Client: The target is a DUF2312 domain-containing protein from Gammaproteobacteria, possibly just one domain of it: MTENERLAERFEELDARISGLEAQLTESTELSIDQTLPEASAIARDLLRAYAEHGGKDMPDTDDLLETQKAFVKGDPSLNAVRDNVRELVYYRNCIDMDRRDALPKAAERMAVRTARHIYLYLRTRAAQEGRLD

The starting minibinder is: MTEGQRKFVVSLIDQAEQYAKEQTKRIPDLLRLLGDPAAYAEKKAAIERFLDLAEFFLDYAEENVEEAEILRARIEEARRQVAEVRRRLAA

Modelled complex:
């Protein structure tokens, strides 16, 4: 299996995980940030890592989304296109960790899921344009 | 609204506008597929996923920007851009 085939397969796996979260958006009006943020953050982290490692970047051995984001953008300012999206997920985590759920914006639980979808669409499209999926 | 929240809202508007702009560029390629209904439907659905997300970003921005009239005007313009892409997809 080529490196491009591995990346495409990774994107398919992550697409399936995002679809699972998106199903929750259509099934519930009582959704909470605790139900969506952990998986959305893990998906975002895994997307950034997969894209960066395939591009030859030496990524740190961390599970942390913020540290992954910092390494992901290094040497390529155009990847800052998703920085604010990632920082928003980190902000939600910080609100929860600091017991400041009152500081969460409206619909944060839904934005977490949509953010994972956005990062996927951005990175998958970019990888395709760069000839990295065929 | 905090400065961080304001920056995020601005970024969502920018991203929605960029999606509309980028998907507009894909319409000629979509039209080349009119003779292949399965490929056409697949490509059209892919474009629509970007537009659905752009609309969600704009809805979120509008819900969270309550006092900034300049940002509301930007949201309205971005909505017009997204709606134009949808209109062209329906033609």
């Amino acid at each position: 299996m080529t490196e491009n085939e591995r990346l495409a397969e990774r994107f398919e796996e992550l697409d399936a995980r995002i679809s699972g979260l998106e199903a929750q958006l259509t099934e519930s009006t009582e959704l909470s940030i605790d139900q969506t943020l952990p998986e959305a953050s893990a998906i975002a982290r895994d997307l950034l890592r997969a894209y960066a490692e395939h591009g030859g970047k030496d990524m740190p051995d961390t599970d942390d989304l913020l540290e992954t984001q910092k390494a992901f953008v290094k040497g390529d300012p155009s990847l800052n296109a998703v920085r604010d999206n990632v920082r928003e997920l980190v902000y939600y985590r910080n609100c929860i960790d600091m017991d400041r759920r009152d500081a969460l914006p409206k619909a944060a639980e839904r934005m977490a899921v949509r953010t994972a979808r956005h990062i996927y669409l951005y990175l998958r499209t970019r990888a395709a344009q760069e000839g990295r999926l065929d | 609204m905090t400065e961080g929240q304001r920056k995020f809202v601005v970024s969502l508007i920018d991203q929605a506008e960029q999606y509309a702009k980028e998907q507009t560029k894909r319409i000629p390629d979509l039209l080349r597929l009119l003779g292949d209904p399965a490929a056409y439907a697949e490509k059209k659905a892919a474009i629509e996923r970007f537009l659905d997300l752009a609309e969600f970003f704009l809805d979120y921005a509008e819900e969270n920007v309550e006092e900034a009239e300049i940002l509301r005007a930007r949201i309205e313009e971005a909505r017009r851009q997204v709606a134009e892409v949808r209109r062209r997809l329906a033609a």

Where do they meet?

Consultant: The binder's first two helices lie against a mostly helical surface. Helix 1 reaches the target's Asp84, Asn85, Glu88, Met111 and His118, while helix 2 runs from the target's Leu121, past Arg114 and Met111, to its loop at Lys106. All structures and binding effects here are a prediction model's presumably reasonable guesses, not measurements.

Client: What does L12V do in the binder's helix 1?

Consultant: It is expected to hurt. Leu12 rests against the target's Met111, whereas Val12 only grazes the target's Thr125, with the binder docked differently. Valine may be too short to reach the methionine.

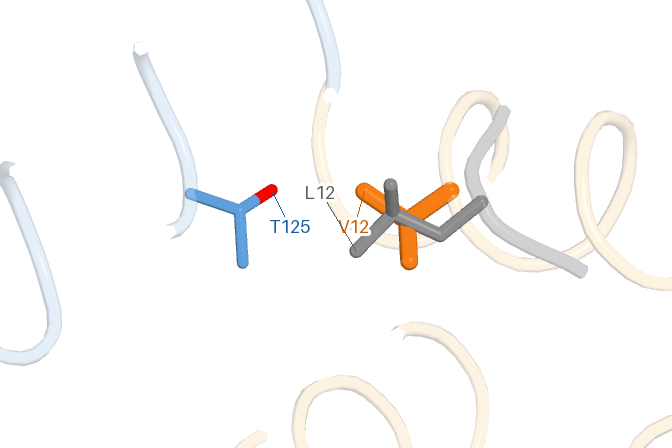
L12V near the target's Thr125, with the old binder laid onto the new pose; close-ups show the old side chain gray, the new one orange and target residues blue. These views use one predicted model apiece and draw its polar contacts as dashes; the description keeps to bonds found in a majority of the models.

Client: And F50Y, in helix 2?

Consultant: This mutant is expected to be a stronger binder. Both rings lie against the target's Leu121, so tyrosine keeps the hydrophobic contact while adding a hydroxyl, though no new contact explains the gain. F50Y enters the parent sequence, the best so far, on which each new mutant is built and judged.

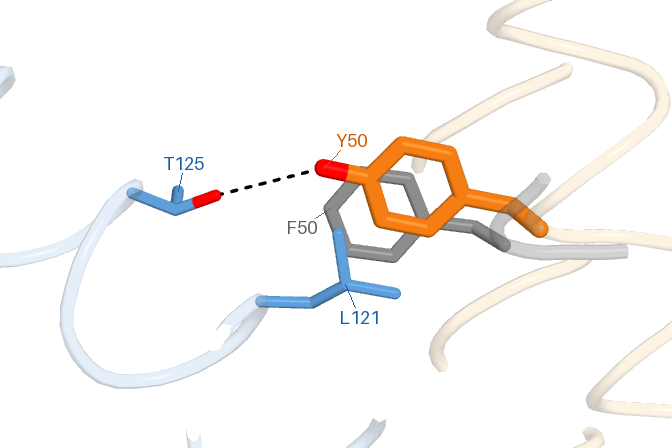
F50Y with the target's Leu121 and Thr125.

Client: What about F56Q?

Consultant: It is expected to reduce affinity sharply. The binder's Phe56 nestles among the target's Arg110, Met111 and Arg114, where a ring can cover both methionine and the arginines' carbon chains. Polar glutamine probably cannot substitute for that surface, and the mutant has no reliable placement.

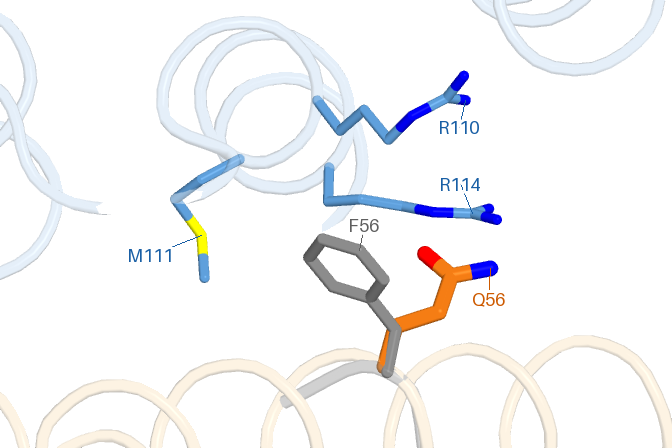
F56Q laid onto the earlier design's pose, with the target's Arg110, Met111 and Arg114.

Client: How does N64S fare?

Consultant: It is expected to be a much weaker binder. In this parent, Asn64 only brushes the target's Pro105 and Lys106. Ser64 makes no lasting contact, and the binder docks another way. So light a contact hardly explains so large a loss.

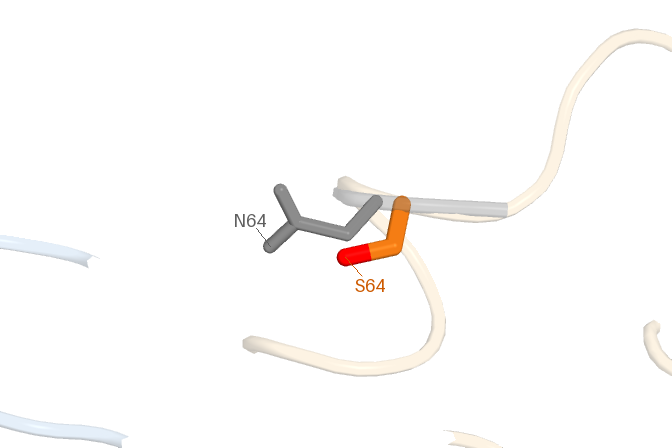
N64S, with the old binder laid onto the new pose and no target residue close enough to draw.

Client: Back in helix 1, what of F8H?

Consultant: Expect it to hurt the predicted binding badly. Phe8 sits against the target's Asp84, Glu88 and Met111. In a shifted pose, His8 instead meets the target's Arg124 and hydrogen-bonds to its Thr125, while the binder's Leu12 loses Met111. The smaller, polar ring seems unable to hold the original spot.

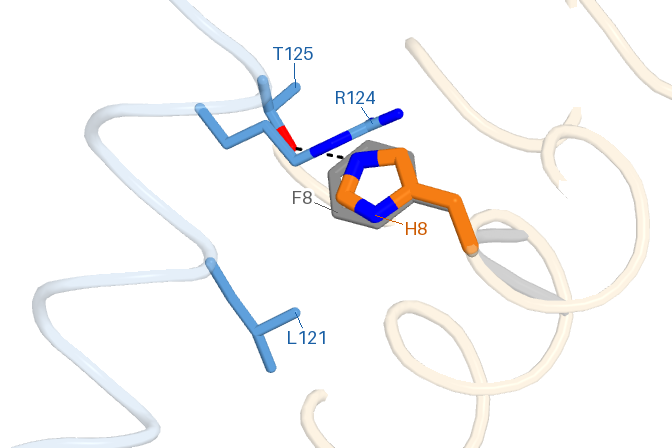
F8H with the target's Leu121, Arg124 and Thr125, the old binder laid onto the new pose.

Client: What happens with L53F?

Consultant: It is expected to enhance affinity. In the parent, Leu53 contacts the target's Arg114 and His118; Phe53 adds Arg117 and Leu121, suggesting that the broader ring fills this stretch of helix better. The binder's Tyr50 gains a hydrogen bond to the target's Leu121 backbone and contact with Thr125, and its Asn64 settles against Lys106. Although the binder's Gln15 and Phe57 lose packing on the target's His118 and Met111 respectively, L53F joins the parent sequence.

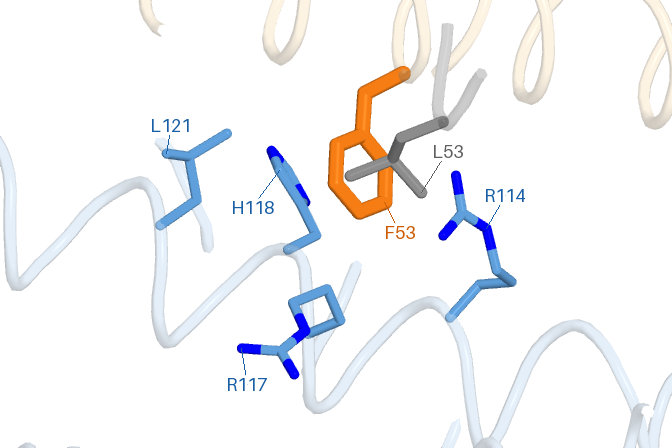
L53F with the target's Arg114, Arg117, His118 and Leu121.

Client: And F56G?

Consultant: This one is expected to be a far weaker binder. Of the ring's three partners on the target, glycine keeps only a faint touch on Arg114. The binder's Gln15 and Phe57 recover their packing, but its Ser11 loses the target's Asp84 and Tyr50 loses its recent gains. Glycine probably leaves a gap and may loosen the helix.

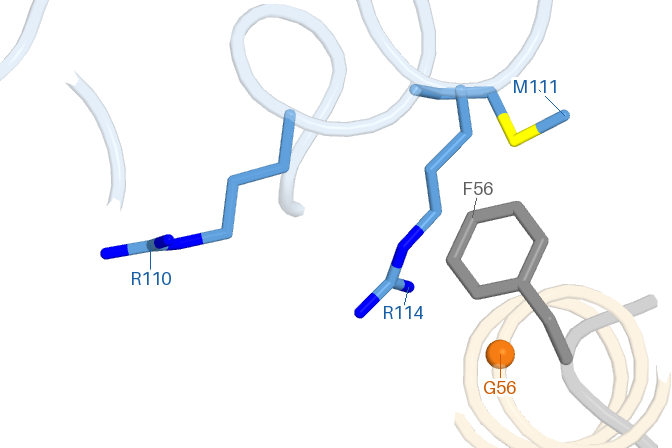
F56G with the target's Arg110, Met111 and Arg114.

Client: What about F56W at the same position?

Consultant: It is expected to hurt greatly. Trp56 keeps the target's Met111 and Arg114 but not Arg110. The binder's Gln15 gains a hydrogen bond to the target's His118, yet Tyr50 loses the target's Thr125 and Asn64 lets go of its Lys106. The bulkier ring may disturb how helix 2 lies along its length.

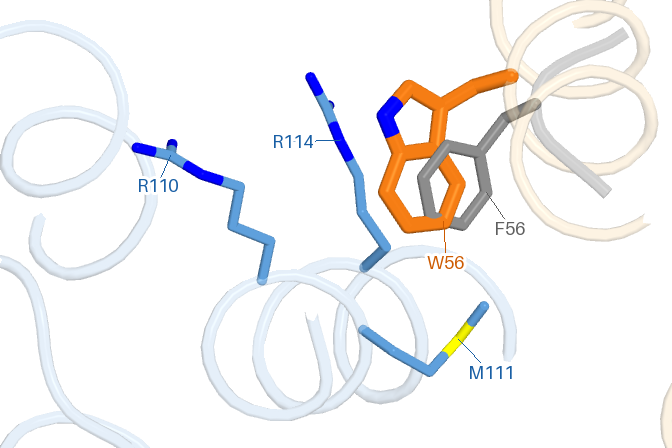
F56W with the target's Arg110, Met111 and Arg114.

Client: What does Q5A do, near the binder's N-terminus?

Consultant: It is expected to reduce affinity considerably. Gln5 just skims the target's Ala103 and Pro105, and Ala5 has no persistent partner. The pose shifts: the binder's Phe8 and Ser11 leave the target's Asp84, and Gln15 loses its hydrogen bond to the target's Asn85. Glutamine may help position helix 1, though its own contacts are slim evidence.

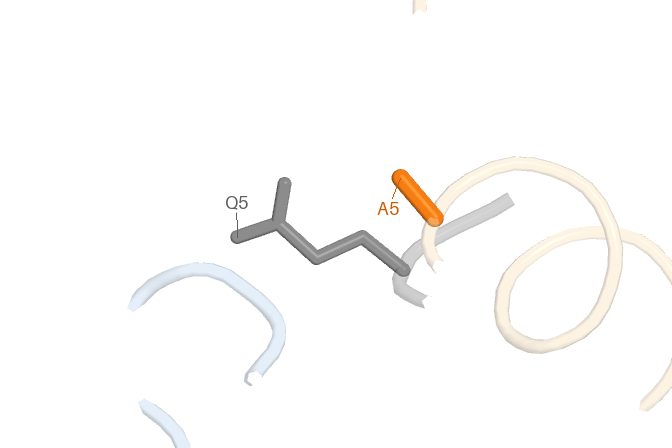
Q5A, with the old binder laid onto the new pose and no target residue within drawing range.

Client: How about N64Q?

Consultant: A much weaker binder is expected. Asn64 now rests on the target's Lys106 and hydrogen-bonds to its backbone; Gln64 holds neither contact. The binder shifts, and its Phe8, Tyr50 and Phe53 lose the target's Asp84, Thr125 and Leu121 respectively. One extra carbon probably misplaces the amide.

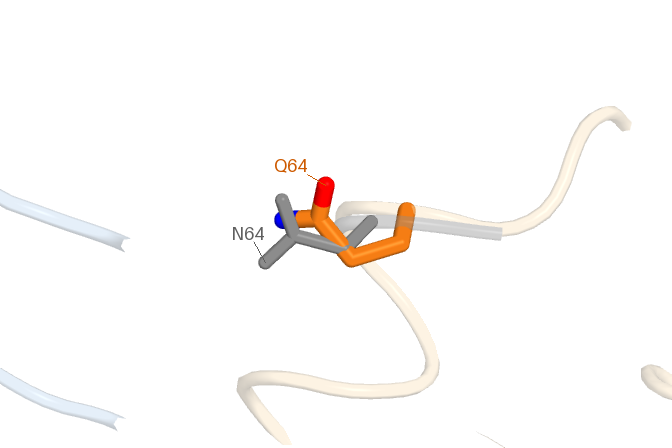
N64Q, with the old binder laid onto the new pose and no target residue near enough to show.

Client: And F8Y?

Consultant: That substitution is expected to hurt severely. Phe8's seat against the target's Asp84, Glu88 and Met111 gives way to an uncertain placement of the binder. The hydroxyl may lack room; together with histidine, this suggests a preference for a wholly nonpolar ring.

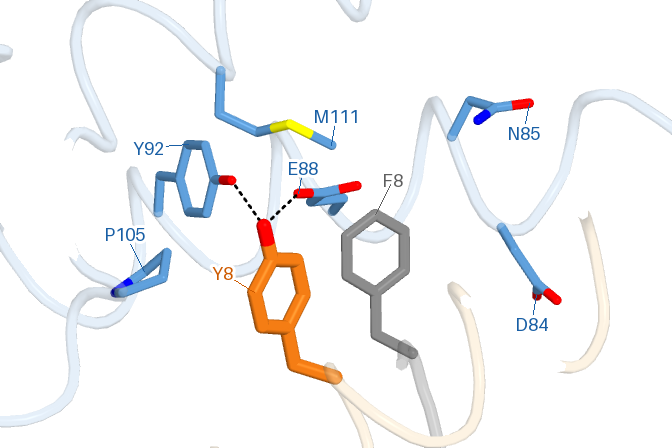
F8Y with target residues including Asp84, Glu88, Tyr92 and Met111.

Client: What comes of N64L?

Consultant: It is expected to reduce affinity steeply. Leucine is about asparagine's size but its side chain cannot hydrogen-bond to the target's Lys106 backbone. It finds no stable contact, and the binder adopts another pose. Taken with serine and glutamine, this suggests that both length and polarity matter.

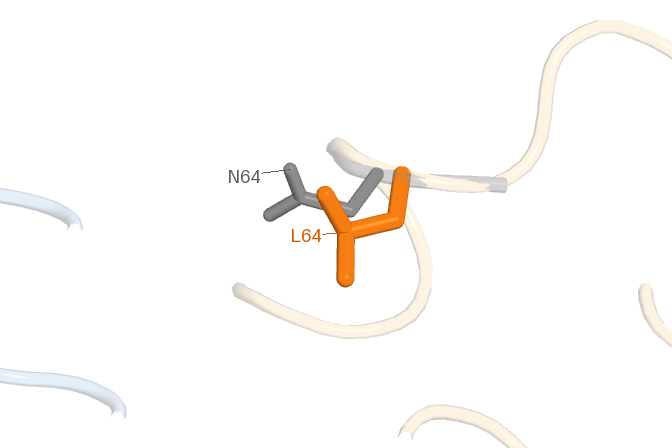
N64L, with the old binder laid onto the new pose and no target residue close enough to appear.

Client: And F57S?

Consultant: The mutant is expected to be a far weaker binder. Phe57 leans on the target's His118, while with serine no dependable pose emerges. Losing the ring probably removes packing against the histidine and may also weaken the binder's own core.

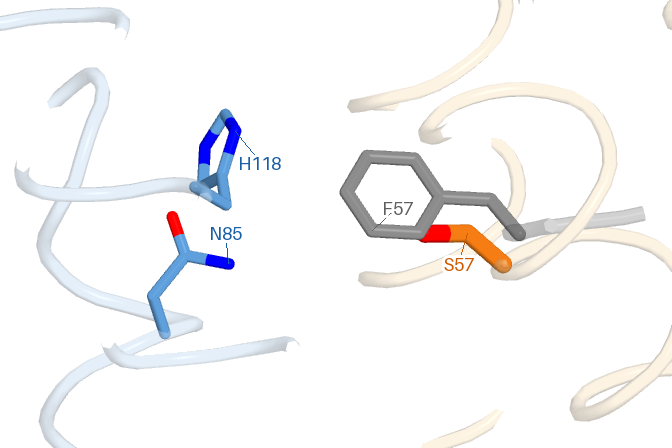
F57S with the target's Asn85 and His118.

Client: What about F56Y?

Consultant: It is expected to hurt substantially. Phe56 fits among the target's Arg110, Met111 and Arg114, but one added hydroxyl leaves the docking unresolved. With glutamine, glycine and tryptophan also disfavored, the site appears selective for both size and nonpolar character.

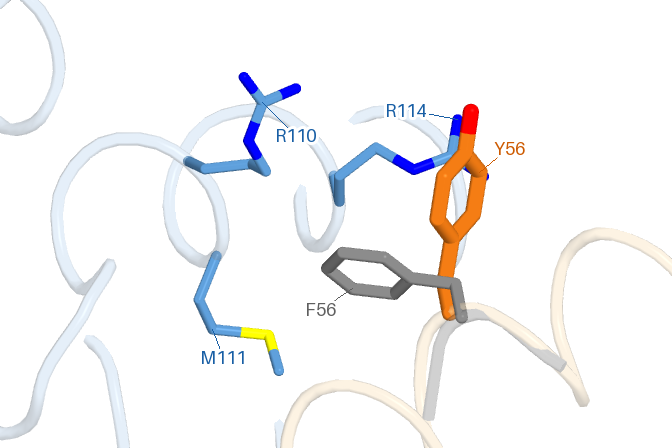
F56Y laid onto the earlier design's pose, beside the target's Arg110, Met111 and Arg114.

Client: What does A46L do in helix 2?

Consultant: It is expected to help. Ala46 has no consistent target contact, whereas Leu46 lightly touches the target's Leu121 and Thr125. It may extend the hydrophobic patch beside the binder's Tyr50, though such faint contact is only a partial explanation. The parent sequence takes on A46L.

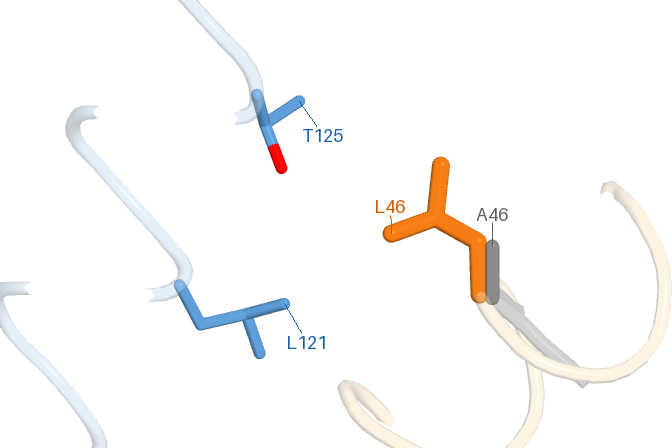
A46L with the target's Leu121 and Thr125.

Client: And L12S?

Consultant: It is expected to reduce affinity drastically. Leu12 covers the target's Met111, and with small, polar serine the binder has no convincing placement. As valine also suggests, this position seems to need a hydrophobic side chain with enough reach.

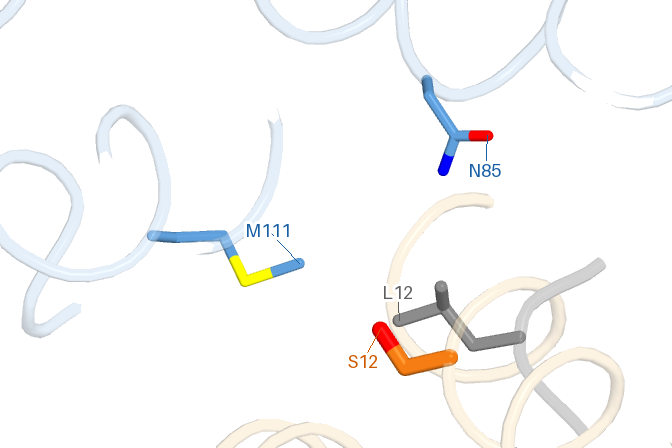
L12S with the target's Asn85 and Met111.

Client: Which design is best overall?

Consultant: The one carrying F50Y, L53F and A46L, which has a confidently modelled interface and is expected to be a much stronger binder than the start: MTEGQRKFVVSLIDQAEQYAKEQTKRIPDLLRLLGDPAAYAEKKALIERYLDFAEFFLDYAEENVEEAEILRARIEEARRQVAEVRRRLAA

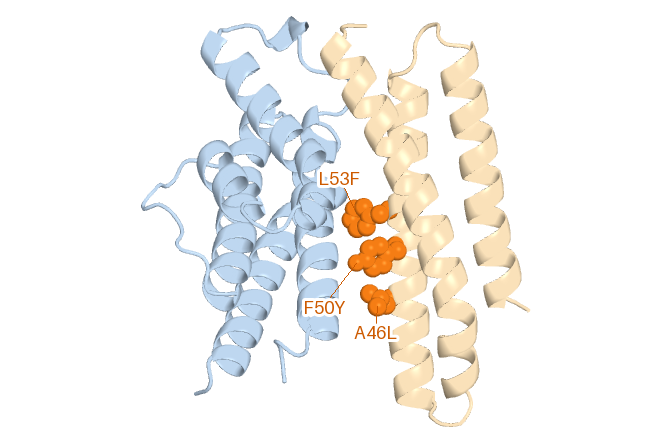
The whole final complex, target pale blue and binder pale orange, with side chains that differ from the start as orange spheres.

Client: So what does this target want from a binder?

Consultant: The predictions favor nonpolar cover around the target's Met111, from the binder's Phe8, Leu12 and Phe56, and phenylalanines at binder positions 53 and 57 against the target's His118. Near the target's Leu121 and Thr125 they favor added bulk: leucine at 46, and tyrosine at 50, which finally hydrogen-bonds to both.

At the target's loop end, they favor keeping the binder's Gln5 and Asn64, whose final hydrogen bonds reach the backbones of Ala103 and Lys106. The binder's Gln15, Tyr19 and Tyr60 bond to the target's Asn85, His118 and Tyr92 respectively, though no substitution tests them.

They argue against shortening binder residues 5, 12 or 57, changing the length or polarity of Asn64, or replacing Phe8 or Phe56, even with another aromatic.